A binder for this site has to pair with charged side chains and exposed backbone while also covering a few small hydrophobic patches. The target is the bacterial protein Bll1572, and the site combines glutamate-rich helical surface with the N-terminus and a largely acidic C-terminal loop. The binder is an antibody Fv, with heavy (HC) and light (LC) chains numbered sequentially along each chain shown. All structures and binding outcomes described here are computed, and none comes from a measurement.

Target sequence: MITREELYELVWSAPMIKVAEKFDVSGSYLARVCTALRVPRPERGYWAKLAVGKAPKRPALPEPQPGDPIVWSRTDEL

Starting Fv: VH: QVQLVESGGGLVKPGGSLRLSCVSSGFTDDNFLLSWVRQAPGGGLEWVANIGSYTDLTYYVDSVKGRFTSSRDNTKNSLFLQLNSLRAEDTGIYYCTRFNTRGSNWGQGTLVTVSS VL: DVVLTQSPLSLPVILGQPASISCRSSQSLVNRNGDILFNWFQQRPGQSPRRLIYKVSNRASGVPERFSGSGSGTDFTLEISRVEAEDVGIYYCMQYSYPPWTFGQGTKVEIK

Predicted structure:
Amino acid sequence: MITREELYELVWSAPMIKVAEKFDVSGSYLARVCTALRVPRPERGYWAKLAVGKAPKRPALPEPQPGDPIVWSRTDEL
Amino acid sequence: QVQLVESGGGLVKPGGSLRLSCVSSGFTDDNFLLSWVRQAPGGGLEWVANIGSYTDLTYYVDSVKGRFTSSRDNTKNSLFLQLNSLRAEDTGIYYCTRFNTRGSNWGQGTLVTVSS
Amino acid sequence: DVVLTQSPLSLPVILGQPASISCRSSQSLVNRNGDILFNWFQQRPGQSPRRLIYKVSNRASGVPERFSGSGSGTDFTLEISRVEAEDVGIYYCMQYSYPPWTFGQGTKVEIK
């Protein structure tokens, strides 16, 4: 089980495919989890830009709205 | 078999400090959230802190923010809760838990008494 | 904060008879996915809490069939179809749909 806040820190610390490996899911599946939890994730090319000091500022984690899911577990269905 | 063992509770005066420990064994599944939950003398339960399984991210209930700090040492399978600036209302049994959608494991708890 | 209000707070019961505990939430616990992250816990005398029910109505592993949960977005019920002596203890509802995660005040179940 992981919170919105921890997922946000993970996806902005490593490429999606590396983060997805921690949960034994595909990168595309983890992207859907981010969408369901309203967690912004890096766009294509972010890590290449970061390596040369040209990465855009990462967006803030938005405040949850009423009804927004706040946790996810690999055993949960999307 | 998962086991959680808390320690470090005791009697302390207001404004004092304690360090609680939770040692885990039998963990083979990292799909759990680690937490501290306390139980007041009247039986009331309060979720206190939530610790990330993959990061050092910690979340605290407002009543303990700035006073309590949780940390983890994965080399010792240990979770810690540093209790600072203790108040009488912090008195209770402190449980270490691991928790997901379907299941939870709780330690036996460790008693913290804050009294003059 | 989400407030969970249990009723009754003290429940004397008769062995072999049914018992029922209510929990009411100050707001709907239904999230956008249709999930209700609502649990029942049991704490026997001198023991740590254990989970009885998850997601409103699902029995946790090893929980006897005499325990059942039901409810909607704000009103939840734990039922014991035939009370046994081992059912003595304090029962708590709990939600983690919204932070902070909160518990009800507990219902003490004791044999008459």

In the starting model, CDR-H2 lies against the helical surface around target E6, while CDR-H1 and CDR-H3 meet target M1 and the C-terminal tail. CDR-L1 and CDR-L3 follow the loop from target G67 to V71. This Fv is the initial running best, and each design is made from, and compared with, the running best at that point.

The first design is HC Y54L, in CDR-H2. The tyrosine packs against target E6, L10, K22 and F23, and its backbone hydrogen-bonds to E6. The mutation is computed to be strongly unfavorable. The variant cannot be placed reliably on the target, so its contacts are unknown. Leucine is hydrophobic but shorter and not flat, and it probably cannot span this patch as a ring does.

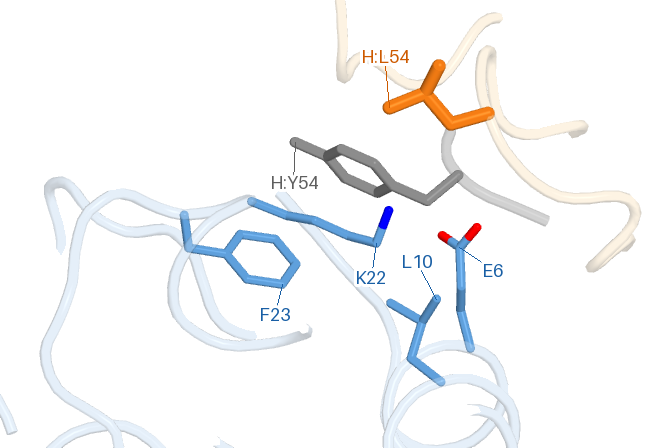
HC Y54L overlaid on the earlier pose, with the old side chain in gray, the new one in orange and target E6, L10, K22 and F23 in blue. The close-ups each come from a single predicted structure, whose polar contacts are dashed; the text counts only contacts that most of the models share.

HC G52Y puts a large side chain in the same loop, where glycine only grazes target E6. This design ranks far lower than the running best and has no dependable binding geometry. A side chain here may crowd the target or distort the stretch from HC S53 to T55, whose backbone binds target E6.

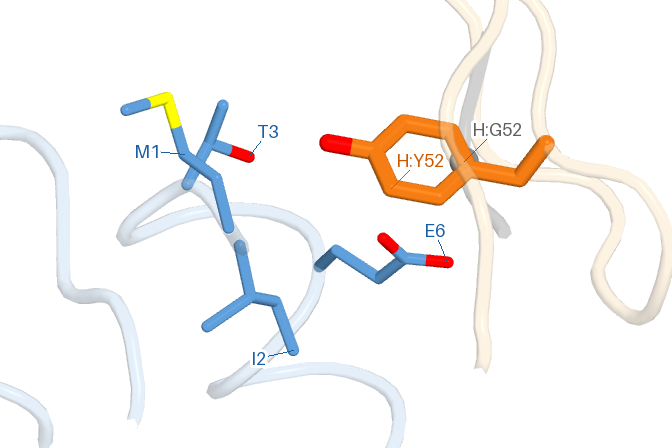
HC G52Y overlaid on the earlier pose, near target M1, I2, T3 and E6.

HC N50D/Y54V/F99S changes three positions. HC N50 has no persistent target contact, HC Y54 covers the patch around target L10 and F23, and HC F99 in CDR-H3 packs against target M1. The combination is computed to be highly unfavorable, and the model settles on no clear complex. Removing two aromatic rings and adding a negative charge could each contribute, and the design does not separate them.

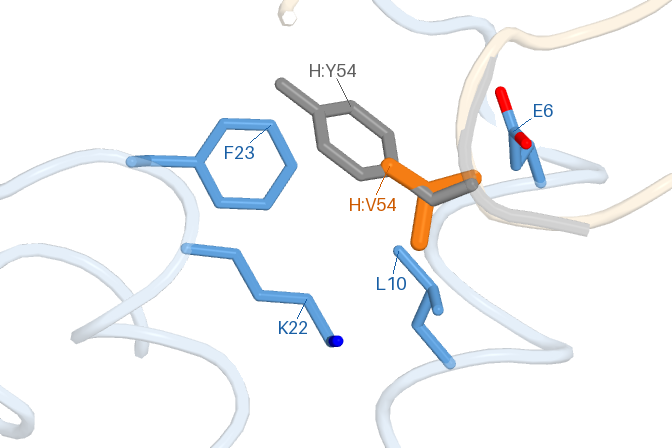
HC Y54V overlaid on the earlier pose, with target E6, L10, K22 and F23.

LC S97Y enlarges a CDR-L3 serine that lightly touches target D68 and I70. It ranks lower, and its position on the target is uncertain. One possibility is that tyrosine needs more room than exists between CDR-L3 and the target loop.

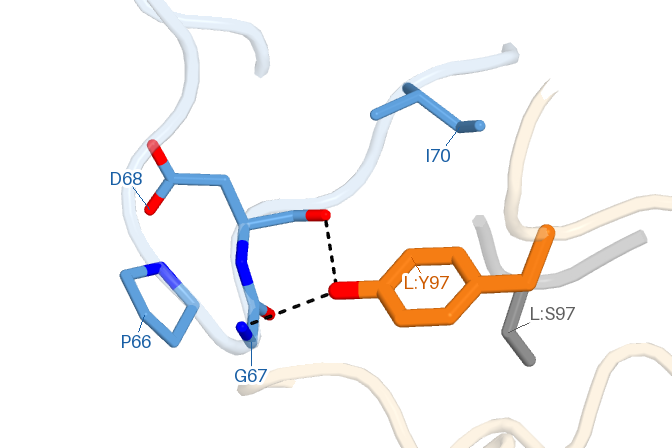
LC S97Y beside target P66, G67, D68 and I70.

The next design joins HC T101V with LC N31D/Y98T. HC T101 hydrogen-bonds to target D76, LC N31 brushes target G67 and P69, and LC Y98 rests on target G67 and hydrogen-bonds to its backbone. Together the mutations are computed to be unfavorable, with no trustworthy pose. Valine lacks the threonine hydroxyl, threonine lacks the reach of tyrosine, and the aspartate may be repelled by target D68. Any of these could account for the result.

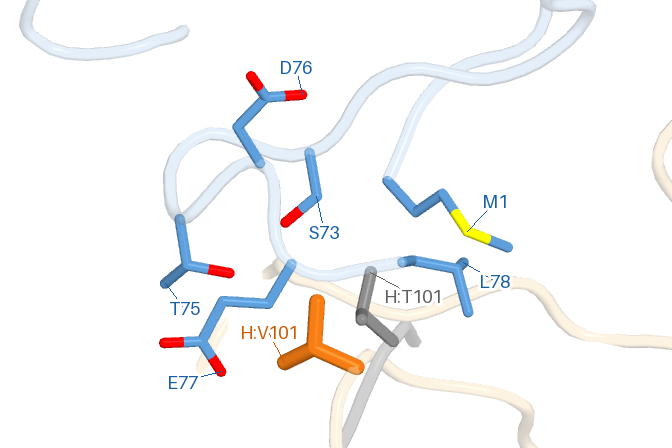
HC T101V with target M1, S73, T75, D76, E77 and L78.

HC T55S is paired with LC R32N. HC T55 hydrogen-bonds to target E6 through both backbone and side chain, and packs against E6 and L10. LC R32 forms a salt bridge with target D68, hydrogen-bonds to the backbones of target A36 and G67, and packs against D68 and P69. The pair ranks much lower, and the binding mode is unresolved. Serine keeps the hydroxyl but gives up a methyl group, while asparagine has neither the charge nor the length of arginine. The latter is the larger chemical change, although neither is tested alone.

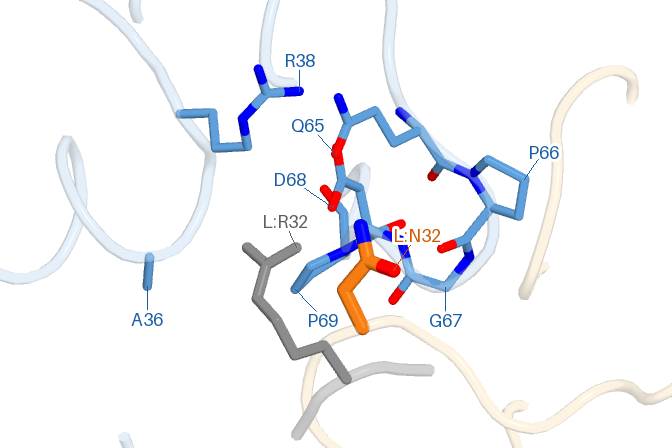
LC R32N overlaid on the earlier pose, near target A36, R38, G67, D68 and P69.

LC P99Q replaces a CDR-L3 proline that packs against target I70. The mutation is computed to be favorable, and this design becomes the running best. The glutamine only skims target E5 and I70, and packing is lost between HC L33 and target M1 and between LC Y98 and target G67. The contacts therefore do not explain the gain. Removing the proline may let the loop adopt a more suitable conformation.

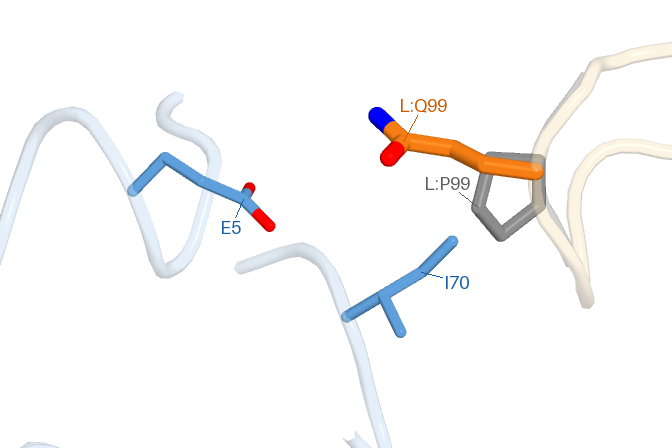
LC P99Q with target E5 and I70.

With LC Q99 carried forward, HC N31W/Y54R is combined with LC Y98H. HC N31 in CDR-H1 makes a backbone-to-backbone hydrogen bond with target M1 and also hydrogen-bonds to target S73. HC Y54 sits on the helical patch, and LC Y98 bonds to the target G67 backbone. The design falls far below the running best in rank and yields no credible complex. Tryptophan may be too bulky beside the N-terminus, arginine puts a charge near target K22 in place of a ring, and histidine may not reach G67. Their separate effects are unknown.

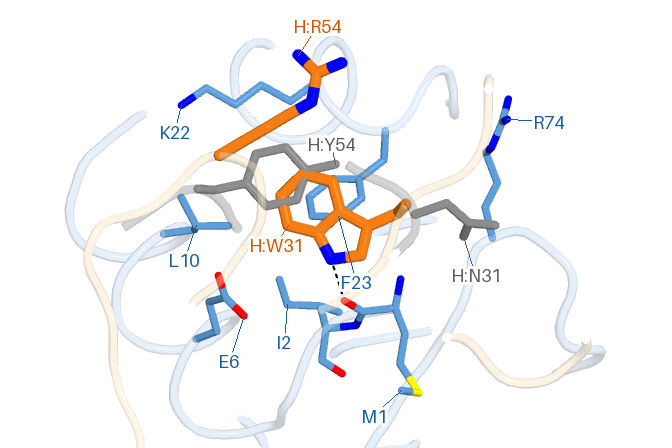
HC N31W/Y54R near target M1, E6, L10, K22, F23 and R74.

HC G52A adds only a methyl group at the glycine that grazes target E6. The computed effect is strongly unfavorable, and the pose is again indeterminate. Since alanine and tyrosine both fare so poorly, the position probably has no room for any side chain or needs backbone angles that only glycine adopts easily.

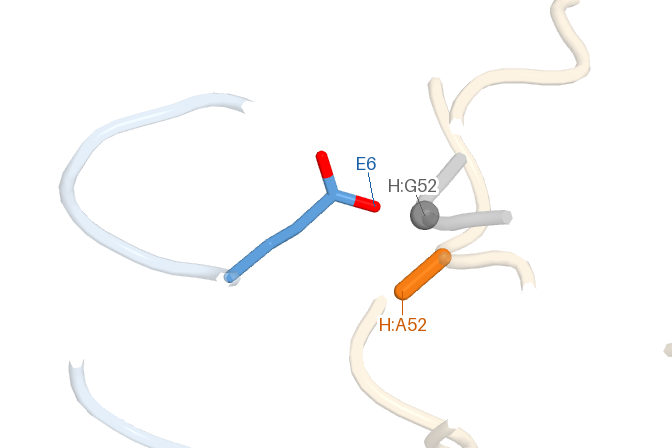
HC G52A next to target E6.

HC N31G removes the side chain from the residue that hydrogen-bonds to target M1 and S73. The design ranks about level with the running best and is not carried forward. Glycine keeps the backbone bond to M1 and loses the bond to S73, which suggests that the asparagine side chain adds little.

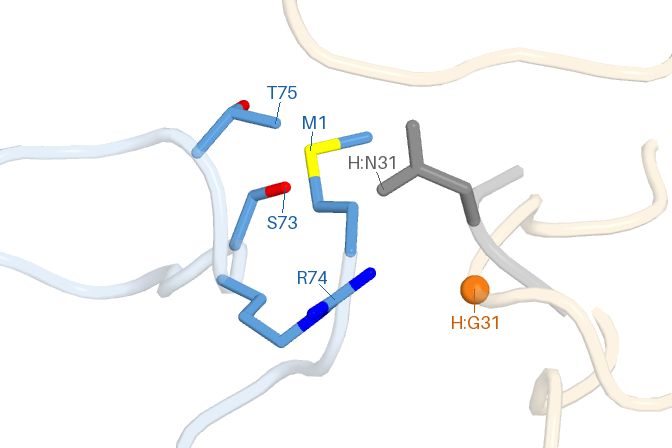
HC N31G with target M1, S73, R74 and T75.

HC N31D/Y54F makes two conservative changes, at the asparagine bonded to target M1 and S73 and at the tyrosine covering target E6, L10, K22 and F23. This design ranks higher, and both mutations enter the running best. HC F54 reproduces the contacts of the tyrosine. HC D31 retains the bonds of the asparagine, adds hydrogen bonds to the backbones of target M1 and R74, and packs against S73 and R74. A carboxylate accepts hydrogen bonds well from backbone NH groups, and it may also benefit from the nearby positive charge of target R74.

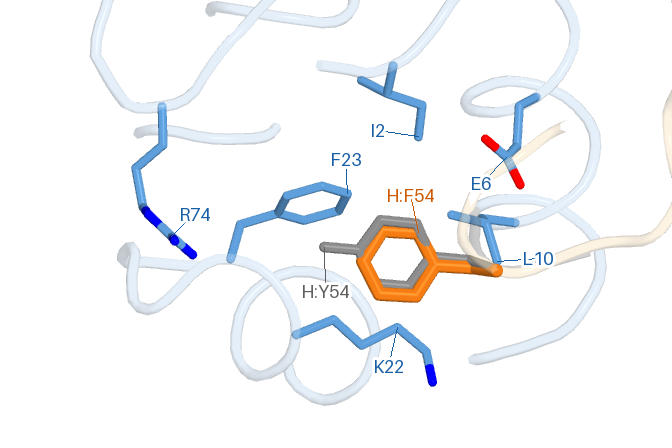
HC Y54F with target I2, E6, L10, K22, F23 and R74.

HC F54Y restores the hydroxyl to the ring on the helical patch while keeping HC D31. It is computed to be roughly neutral, so the running best retains phenylalanine. Tyrosine touches the same target residues, which implies that the ring matters and the hydroxyl is dispensable. The comparison also points to HC N31D as the main source of the preceding gain.

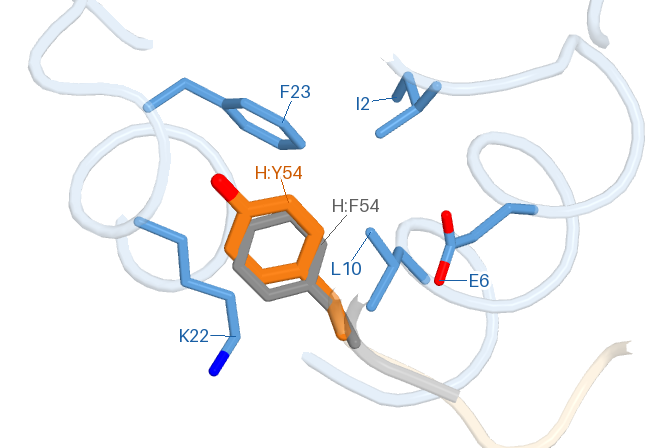
HC F54Y with target I2, E6, L10, K22 and F23.

LC N33D/Y96S alters a CDR-L1 asparagine in slight contact with target P69 and a CDR-L3 tyrosine packed against target M1 and V71. The result ranks far lower, with no well-defined placement on the target. Serine probably leaves a gap beside two hydrophobic residues, and aspartate brings negative charge toward an acidic loop. Either or both may be responsible.

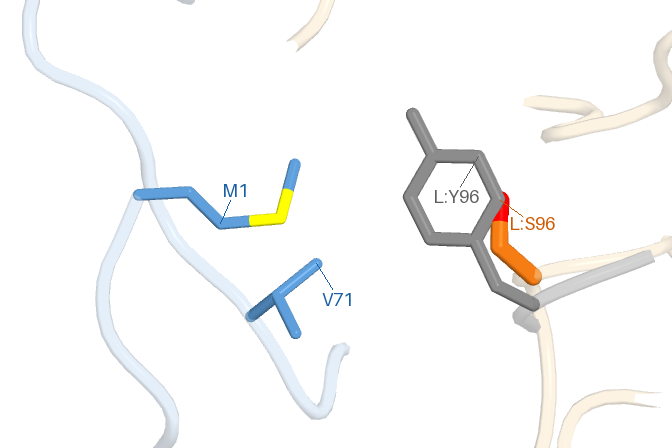
LC Y96S overlaid on the earlier pose, with target M1 and V71.

HC S53R/T101Q is combined with LC Q99D. The HC S53 backbone hydrogen-bonds to target E6, HC T101 bonds to target D76, and LC Q99 is in marginal contact with target I70. This set is computed to be very unfavorable, and the model offers no reliable contacts to inspect. Arginine may crowd CDR-H2, glutamine may be too long to pair with D76, and aspartate may be repelled by target E5, but no single cause can be assigned.

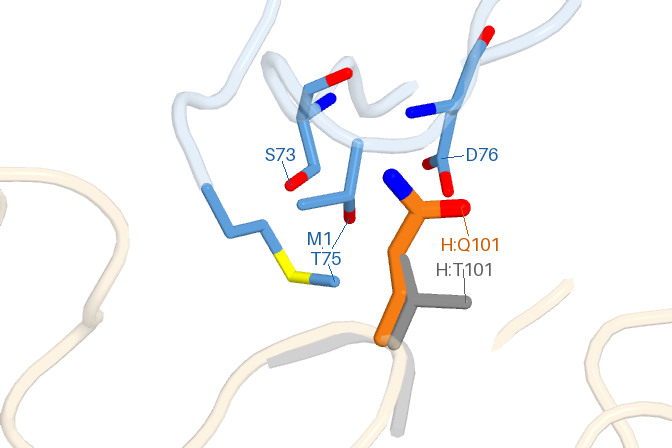
HC T101Q overlaid on the earlier pose, near target M1, S73, T75 and D76.

HC L57V is joined with LC N31L/D35K. HC L57 packs against target E5 and E6, LC N31 lightly touches target G67 and P69, and LC D35 has no lasting target contact. The combination is computed to be favorable and becomes the running best. HC V57 packs against target E5, E6 and E9, and LC L31 against target G67. LC K35 forms a salt bridge with target D76, packs against E77 and hydrogen-bonds to its backbone. Elsewhere, HC D31 gains a bond to target T75, LC N33 packs against target P69, and LC Q99 against target I70. Charge reversal facing the acidic tail is a plausible explanation, although none of the three mutations is isolated.

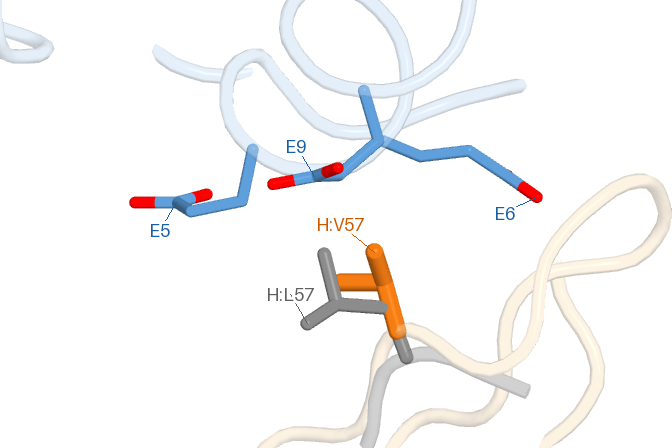
HC L57V with target E5, E6 and E9.

That design is the overall best. It carries HC N31D/Y54F/L57V and LC N31L/D35K/P99Q, ranks far higher than the starting Fv and has a confidently predicted interface. Its model also shows salt bridges from two unmutated residues, HC D29 to target R74 and LC K55 to target D76.

Final Fv: VH: QVQLVESGGGLVKPGGSLRLSCVSSGFTDDDFLLSWVRQAPGGGLEWVANIGSFTDVTYYVDSVKGRFTSSRDNTKNSLFLQLNSLRAEDTGIYYCTRFNTRGSNWGQGTLVTVSS VL: DVVLTQSPLSLPVILGQPASISCRSSQSLVLRNGKILFNWFQQRPGQSPRRLIYKVSNRASGVPERFSGSGSGTDFTLEISRVEAEDVGIYYCMQYSYQPWTFGQGTKVEIK

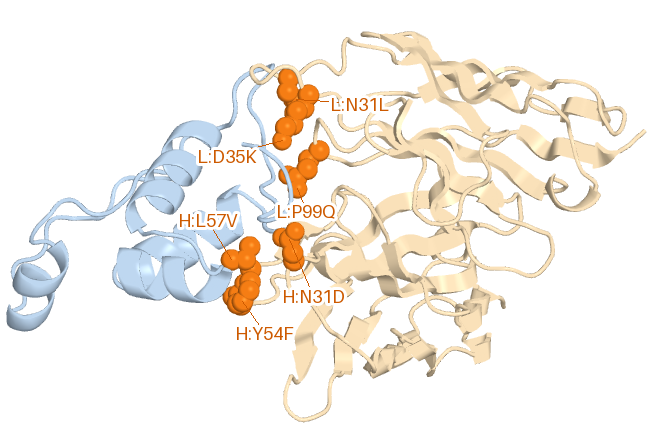
The final complex, with the target in pale blue, the binder in pale orange and side chains that differ from the start as orange spheres.

For this target, the predictions favor a CDR-H2 whose backbone at HC 53 to 55 binds target E6, with glycine at HC 52 and phenylalanine or tyrosine at HC 54 over target L10, K22 and F23. They also favor aspartate at HC 31, near target M1, S73 and R74, and glutamine over proline at LC 99.

Other preferences rest on modelled contacts and combined mutations, and are less certain. These are positive side chains at LC 32 and LC 35 for target D68 and D76, threonines at HC 55 and HC 101 for target E6 and D76, and aromatic rings at HC 99 and LC 96 around target M1 and at LC 98 beside target G67. Valine at HC 57 and leucine at LC 31 are compatible with the best predicted interface. The changes to avoid are a side chain at HC 52, loss of the ring at HC 54, a bulky ring at LC 97 and, more tentatively, added negative charge in the LC loops facing the acidic parts of the target.